# Editing a minibinder against a bacterial BON domain

A single phenylalanine is the only aromatic residue in this site on a bacterial BON domain-containing protein. The rest of the site mixes charged and polar side chains with a strand rich in isoleucine and leucine.

Target sequence: MSQKDDDRAIAKTARGAMARSSLDISELNIVCVGGFIDLQGKVRAPRGGAGTVSVKREFEQIKVLVRSVRGVKDVRGDRVILIEAS

Starting minibinder, 63 residues: SAGRQVTITERELREWMPLAREYIALLRTDPAGAERLARRHRRNPNLVAALINSGAAQMEREQ

A model of the two together, with the target as the first chain:
């Protein structure tokens, strides 16, 4: 079993975990190499204007969830652009 | 030393997207021009961080 297969499985699981978030992650990309996850792109407030969600706080929770995925060694998301409703 | 977390509004994103595209294009052919573009906006640190983060992400994807 190769590290590429492991990384692919890790990224798939992480994407599933992130999909449970209320945030709009349609422009968020996941790169996993050697168990290290780099989140890239953009994350937005929930579609439909639910209004009170702190994108920053919710994104920190996403990173926590991804860090708990089996095989993840570390998560960085500091280059993701967070987009608040207003 | 990597880019920093950027939080902006939808309005700011819409206004800044053309600049980010220009910055990325300049990184390949005119890095000094990319730096001049970023310096032109130095009074808007969120914009500068967004440009740098976009450029760094693009360079990593190209490797």
């Amino acid at each position: 079993m190769s590290q590429k297969d492991d990384d692919r499985a890790i990224a798939k699981t992480a994407r599933g975990a992130m999909a449970r978030s209320s945030l709009d992650i349609s422009e968020l990309n996941i790169v996993c190499v050697g168990g290290f996850i780099d989140l890239q792109g953009k994350v937005r407030a929930p579609r439909g204007g639910a209004g009170t969600v702190s994108v920053k706080r919710e994104f920190e929770q996403i990173k926590v969830l991804v860090r708990s995925v089996r095989g993840v060694k570390d998560v960085r998301g500091d280059r993701v652009i967070l987009i608040e409703a207003s | 030393s990597a880019g920093r977390q950027v939080t902006i509004t939808e309005r700011e994103l819409r206004e800044w997207m053309p600049l980010a595209r220009e910055y990325i294009a300049l990184l390949r052919t005119d890095p000094a021009g990319a730096e001049r573009l970023a310096r032109r906006h130095r009074r808007n640190p969120n914009l500068v961080a967004a440009l740098i983060n976009s450029g760094a992400a693009q360079m990593e994807r190209e490797q």

All structures here, and all judgments about binding, come from computation rather than experiment.

In the starting model, the binder's short strand pairs with the target's strand through backbone hydrogen bonds to target Leu82 and Glu84. The binder's first helix meets target Arg44, and its third helix meets target Arg79. Each design edits the best binder so far, called the working design, and is compared with it.

## Design 1

What does E10R do? In the binder's first helix, Glu10 forms a salt bridge with target Arg44 and rests against target Ile83.

Result: The edit is predicted to be harmful and is dropped. No reliable binding arrangement emerges, plausibly because the new arginine repels target Arg44.

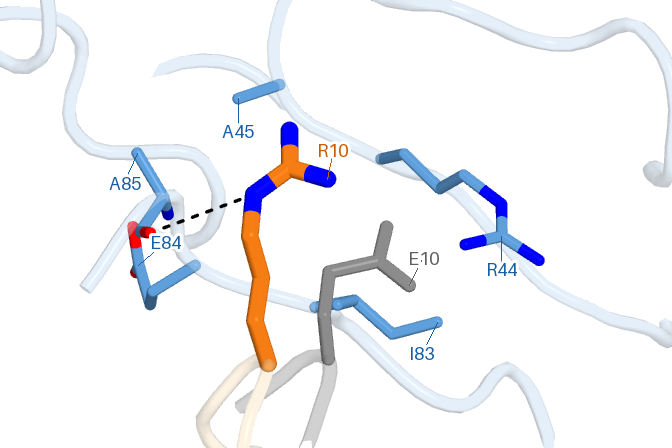
E10R beside target Arg44, Ala45, Ile83, Glu84 and Ala85, with the old side chain gray, the new one orange and target residues blue. Only one of the repeated predictions is pictured each time, with dashes for its possible hydrogen bonds; the discussion ignores those that don't recur across predictions.

## Design 2

How do A2L and N53G fare together? Binder Ala2, in a loop, grazes target Arg76 and Asp78, while binder Asn53, in the third helix, lies against target Arg79.

Result: The pair is computed to be unfavorable, and neither edit stays. The binder's placement becomes uncertain. Glycine may loosen the helix and sacrifice a contact, but the two effects cannot be separated.

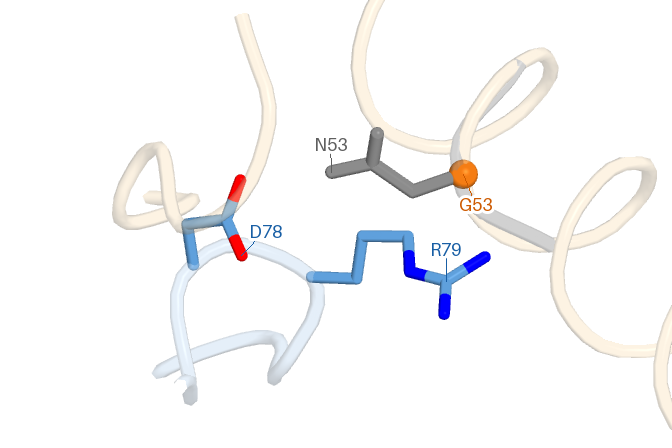
N53G, overlaid on the earlier pose, with target Asp78 and Arg79.

## Design 3

Binder Glu60, in the third helix, forms a salt bridge with target Arg79 but sits near the negative target Asp38. What follows from E60M?

Result: Predicted to be harmless but no improvement, the edit is not kept. Methionine contacts target Val31 and Gln40, while binder Asn53 reaches target Ile81 and hydrogen-bonds to the target's Arg79 backbone. These gains, with less repulsion, may offset the lost salt bridge.

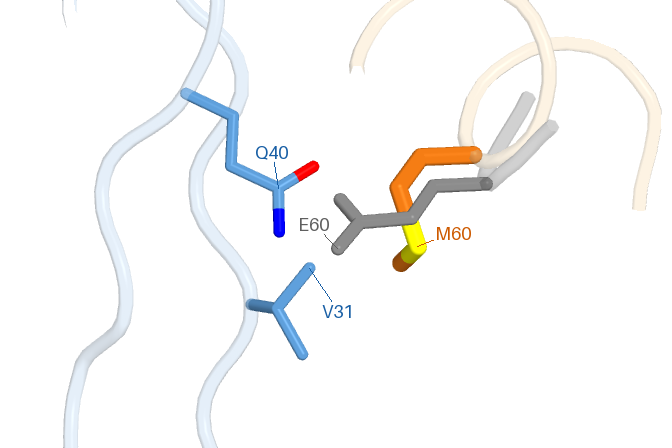
E60M with target Val31 and Gln40, the old binder overlaid on the new pose.

## Design 4

What happens with E10Q, which removes the charge from the binder residue facing target Arg44 and Ile83?

Result: Little change is expected, so binder Glu10 stays. Glutamine hydrogen-bonds to target Arg44 and still touches Ile83. Elsewhere, backbone pairing extends, while binder Gln5 loses a hydrogen bond and binder Glu60 its salt bridge. A neutral polar partner apparently suffices for target Arg44.

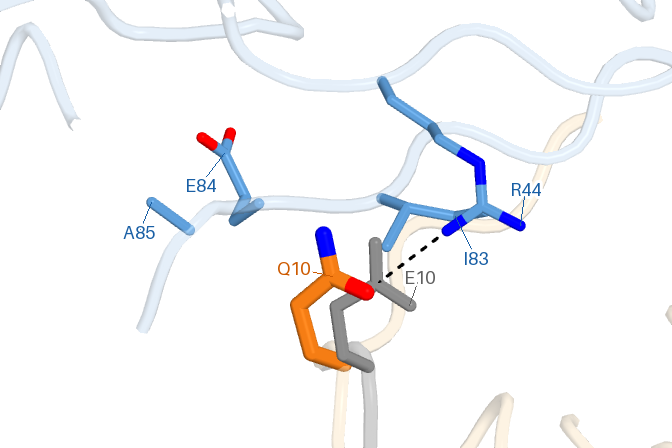
E10Q with target Arg44, Ile83, Glu84 and Ala85.

## Design 5

Thr9 ends the binder's strand and touches target Ser86. How does T9V compare?

Result: This edit is expected to hurt and is set aside. The model finds no dependable pose, so contacts cannot explain why. Threonine's hydroxyl may cap the helix that follows, something the similarly sized valine cannot do.

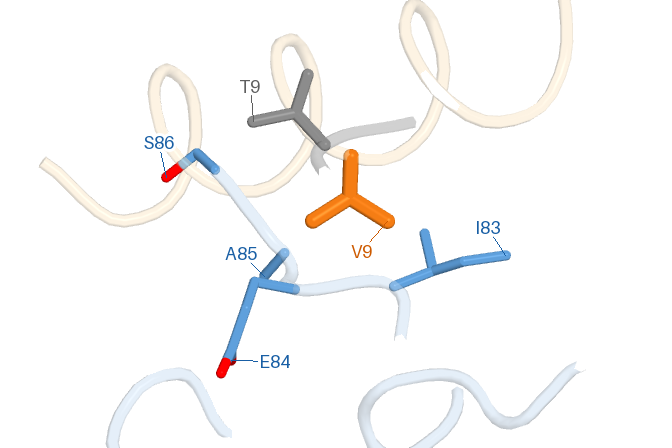
T9V, overlaid on the earlier pose, with target Ile83, Glu84, Ala85 and Ser86.

## Design 6

Leu13, in the binder's first helix, leans on target Lys42 and Ile83. What is the effect of L13F?

Result: The swap is predicted to be harmless, with no gain, and leucine remains. Phenylalanine touches the same residues, suggesting that extra hydrophobic bulk finds nothing more to cover.

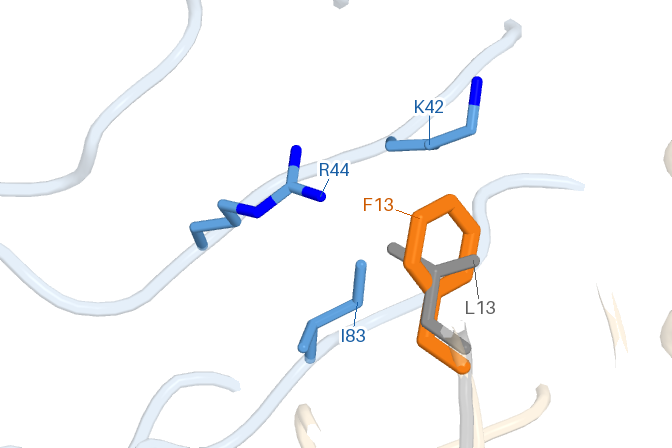
L13F with target Lys42, Arg44 and Ile83.

## Design 7

Ala50, in the binder's third helix, only just reaches target Ile81. What does A50F do?

Result: A50F is computed to be favorable and enters the working design. The ring settles against target Ile81, and binder Glu10 gains a backbone hydrogen bond with target Glu84. Phenylalanine probably buries hydrophobic surface that alanine is too short to cover.

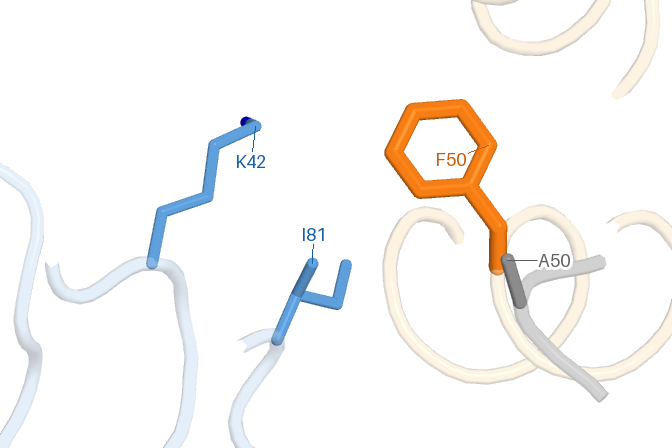
A50F with target Lys42 and Ile81.

## Design 8

How does V6F fare? In the binder's strand, Val6 touches target Ile81 and pairs with the backbone of target Leu82.

Result: The edit is predicted to be harmful, and valine stays. Phenylalanine merely brushes target Leu82, and the backbone bonds from binder positions 6 and 10 disappear, although the third helix gains contacts. The ring seems too bulky for close strand pairing.

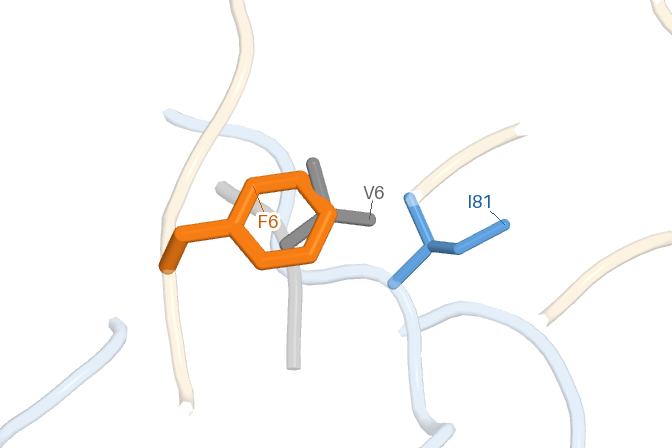
V6F with target Ile81.

## Design 9

What comes of combining Q5F and I8R? Binder Gln5, in the loop before the strand, touches target Asp78 and Leu82 and hydrogen-bonds to the target backbone at Asp78 and Val80. Binder Ile8 covers target Ile81 and Ile83 while pairing with target Leu82 and Glu84.

Result: The combination is expected to hurt badly and is discarded. No trustworthy pose remains. A charge against the target's isoleucines could be costly, as could a ring in the loop, but this design isolates neither.

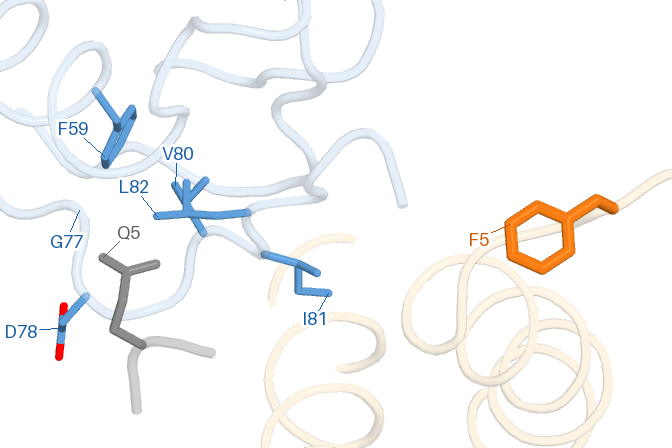
Q5F, overlaid on the earlier pose, with target Phe59, Gly77, Asp78, Val80, Ile81 and Leu82.

## Design 10

Arg61, late in the binder's third helix, skims target Asn29. What does R61Q change?

Result: It is predicted to be harmless, without benefit, and is not adopted. Glutamine makes equally faint contact, though binder Ala56 now meets target Arg79. Position 61 is probably too peripheral to matter much.

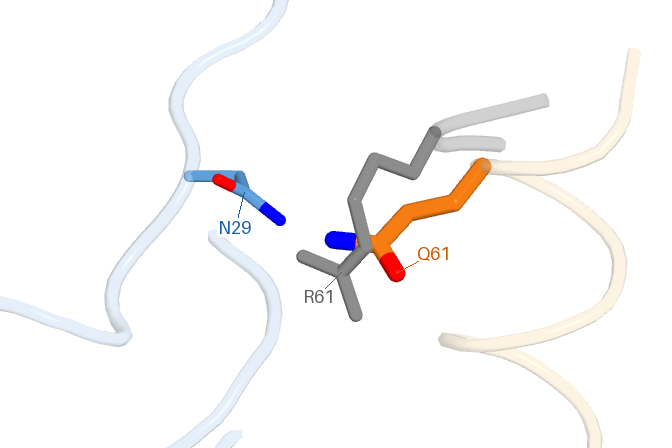
R61Q with target Asn29.

## Design 11

Ala57, in the binder's third helix, lightly touches target Asn29, Gln40 and Gly41. What follows from A57V?

Result: The edit is computed to be about neutral, leaving the working design unchanged. Valine rests on target Gln40, to which binder Glu60 now hydrogen-bonds, but binder Gln5 loses its bond to target Val80. The gains and the loss may cancel.

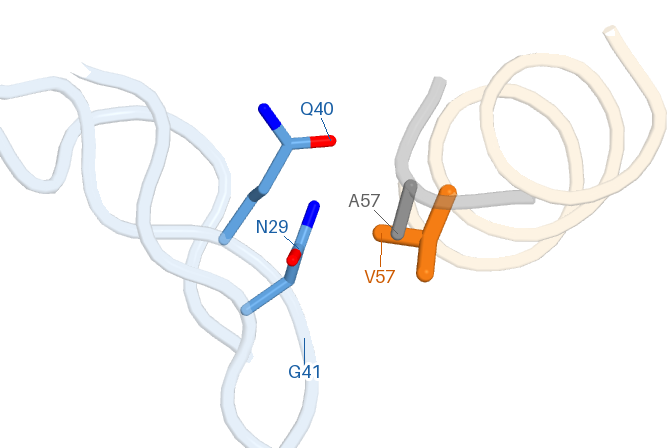
A57V with target Asn29, Gln40 and Gly41.

## Design 12

What about A57N, which puts an amide in place of that same alanine near target Asn29, Gln40 and Gly41?

Result: A57N is expected to help and joins A50F in the working design. Asparagine hydrogen-bonds to the backbone of target Arg79. Binder Ala56 also meets that arginine, and binder Glu60 bonds to target Gln40. Since those two contacts each appear in a neutral design too, the asparagine's own bond is the likelier cause.

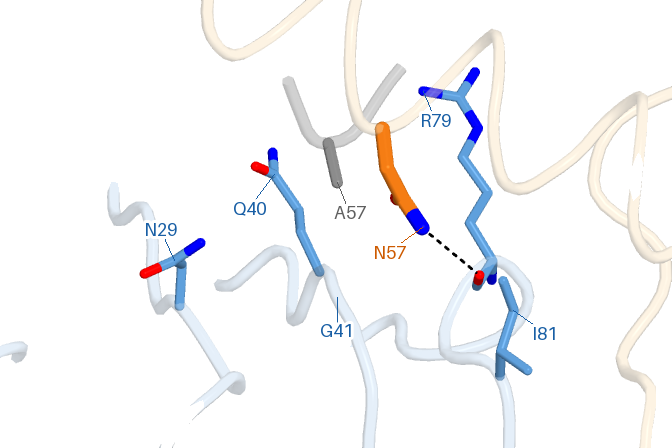
A57N with target Asn29, Gln40, Gly41, Arg79 and Ile81.

## Design 13

What does Q5F do alone? Binder Gln5 still lies against target Asp78 and Leu82 and bonds to the target backbone at Asp78 and Val80.

Result: The edit is computed to be strongly unfavorable and is rejected. Phenylalanine contacts target Phe59, Lys63, Gly77 and Leu82, but the hydrogen bonds are gone. Fitting the rigid ring probably pulls the loop away from the target backbone. This edit could account for Design 9, leaving the effect of I8R unknown.

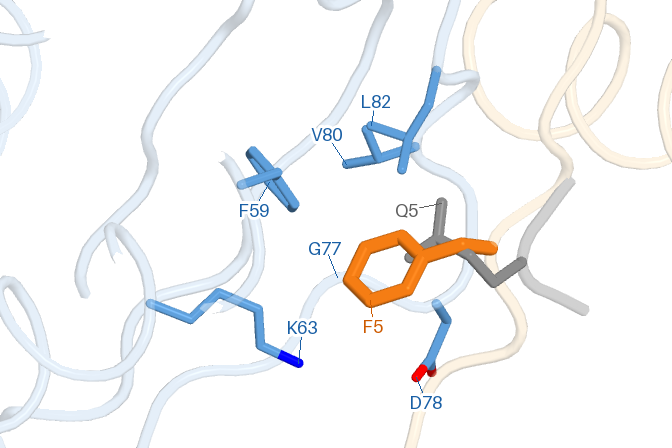
Q5F with target Phe59, Lys63, Gly77, Asp78, Val80 and Leu82.

## Design 14

Binder Asn57 hydrogen-bonds to the backbone of target Arg79. How does N57P compare?

Result: Proline is expected to hurt, so asparagine stays. The new residue only grazes target Gln40, and binder Gln5 shifts a hydrogen bond from target Val80 to Gly77. Losing the amide's bond is a likely cost, and proline may also distort the helix.

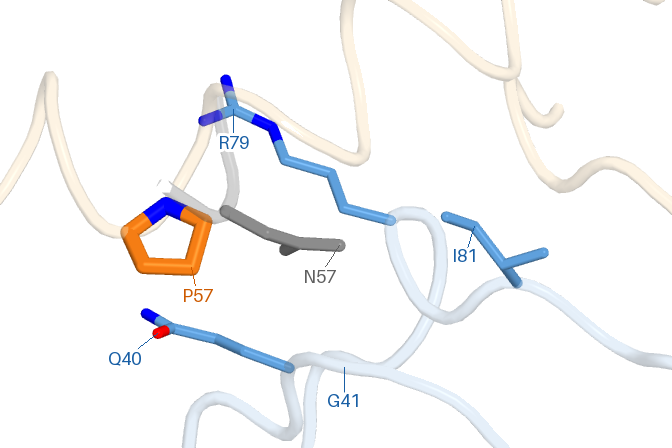
N57P with target Gln40, Gly41, Arg79 and Ile81.

## Design 15

What is the effect of L13H, where binder Leu13 rests on target Lys42 and Ile83?

Result: Predicted to be helpful, L13H is carried forward. Histidine keeps those contacts and adds a hydrogen bond to target Lys42. Because phenylalanine brings no gain here, the benefit probably comes from a ring nitrogen accepting that bond rather than from ring shape.

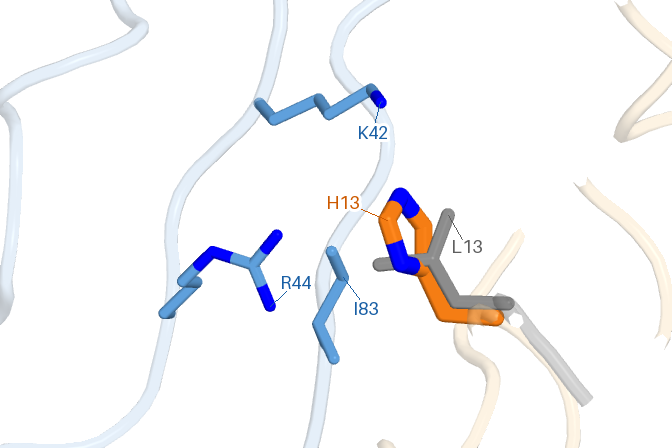
L13H with target Lys42, Arg44 and Ile83.

## Design 16

How do Q5M and E60N fare together? Binder Gln5 touches target Asp78 and Leu82, with hydrogen bonds to the target's Asp78 and Val80 backbone. Binder Glu60 pairs with target Arg79 near the like charge of target Asp38.

Result: The pair is computed to be favorable, and both edits enter the working design. Methionine nestles against target Phe59, Val80 and Leu82 while keeping the backbone bond to Asp78. Asparagine lies against target Gln40. New backbone bonds link binder Arg4 to target Asp78 and binder Val6 to target Val80.

A flexible hydrophobic chain may fill this patch without displacing the loop, and a neutral residue at binder position 60 may ease repulsion. Neither edit is tested alone, so neither can claim the gain.

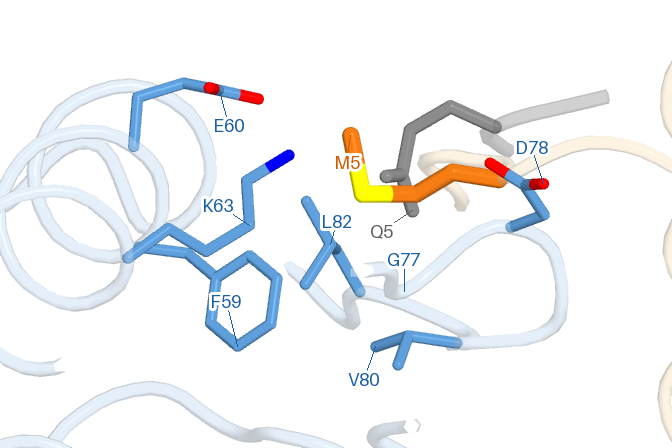
Q5M with target Phe59, Glu60, Lys63, Gly77, Asp78, Val80 and Leu82.

## Design 17

Binder Val6 now pairs with the target backbone at Val80 and Leu82 and touches target Ile81. What does V6N do?

Result: It is predicted to be very harmful and is dropped. Asparagine keeps only the backbone bond to target Leu82. Binder Arg4 and Met5 lose their bonds to target Asp78, and Met5 leaves target Val80. Valine's compact, branched, nonpolar side chain probably steadies this whole stretch in a way that neither asparagine nor phenylalanine can.

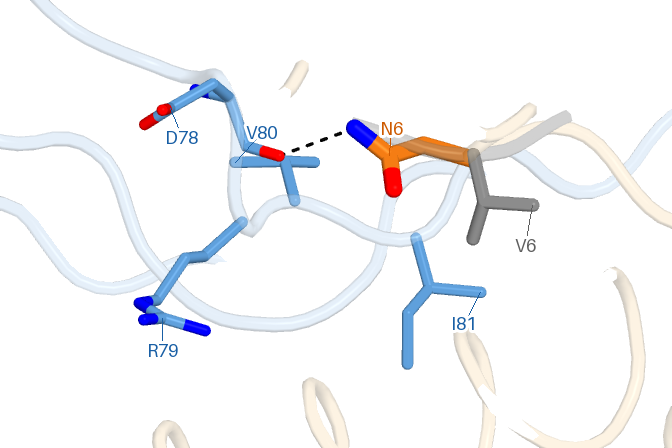
V6N with target Asp78, Arg79, Val80 and Ile81.

## Design 18

Binder His13 hydrogen-bonds to target Lys42 and touches target Ile83. What happens when H13L restores the original residue?

Result: The reversal is computed to be unfavorable, and histidine stays. Leucine contacts both target residues but cannot make the hydrogen bond, which supports the reading of Design 15.

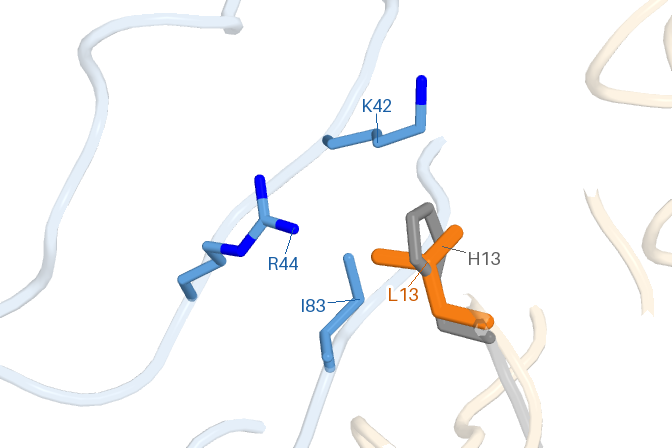
H13L with target Lys42, Arg44 and Ile83.

## What this target wants from a binder

The best binder overall is Design 16, which carries Q5M, L13H, A50F, A57N and E60N. It is predicted to bind far better than the starting design, with a confidently modelled interface.

Final sequence: SAGRMVTITEREHREWMPLAREYIALLRTDPAGAERLARRHRRNPNLVAFLINSGANQMNREQ

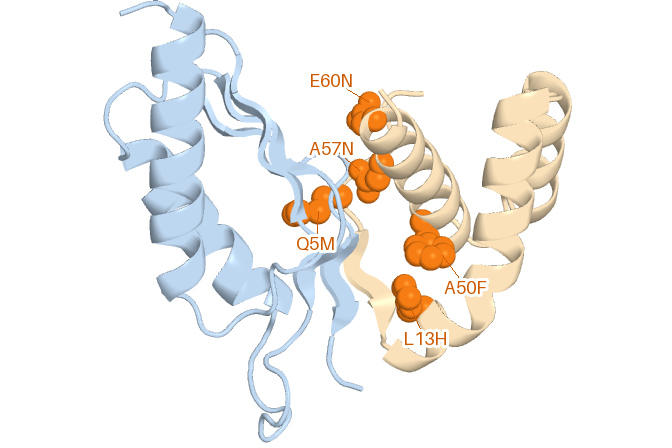
The final complex, with the target pale blue, the binder pale orange and side chains that differ from the start as orange spheres.

The predictions favor a binder whose residues 4 to 10 follow the target backbone from Asp78 to Glu84, held by hydrogen bonds. Along this stretch, small hydrophobic Val6 suits target Ile81, and binder Ile8 covers target Ile81 and Ile83. Threonine is preferred to valine at binder position 9. Flexible Met5 reaches target Phe59, though its predicted benefit is seen only together with binder Asn60.

From the binder's helices, the predictions favor a large hydrophobic residue at position 50 over target Ile81, a hydrogen-bond acceptor at 13 for target Lys42, and an amide at 57 for the target backbone at Gly41 and Arg79. Binder Asn53 and Ala56 also contact target Arg79. Either glutamate or glutamine serves at binder position 10, and positions 60 and 61 tolerate uncharged replacements.

The predictions disfavor a positive charge facing target Arg44, phenylalanine at binder position 5 or 6, asparagine at 6 and proline at 57. Added hydrophobic contact appears to pay only when the backbone pairing survives.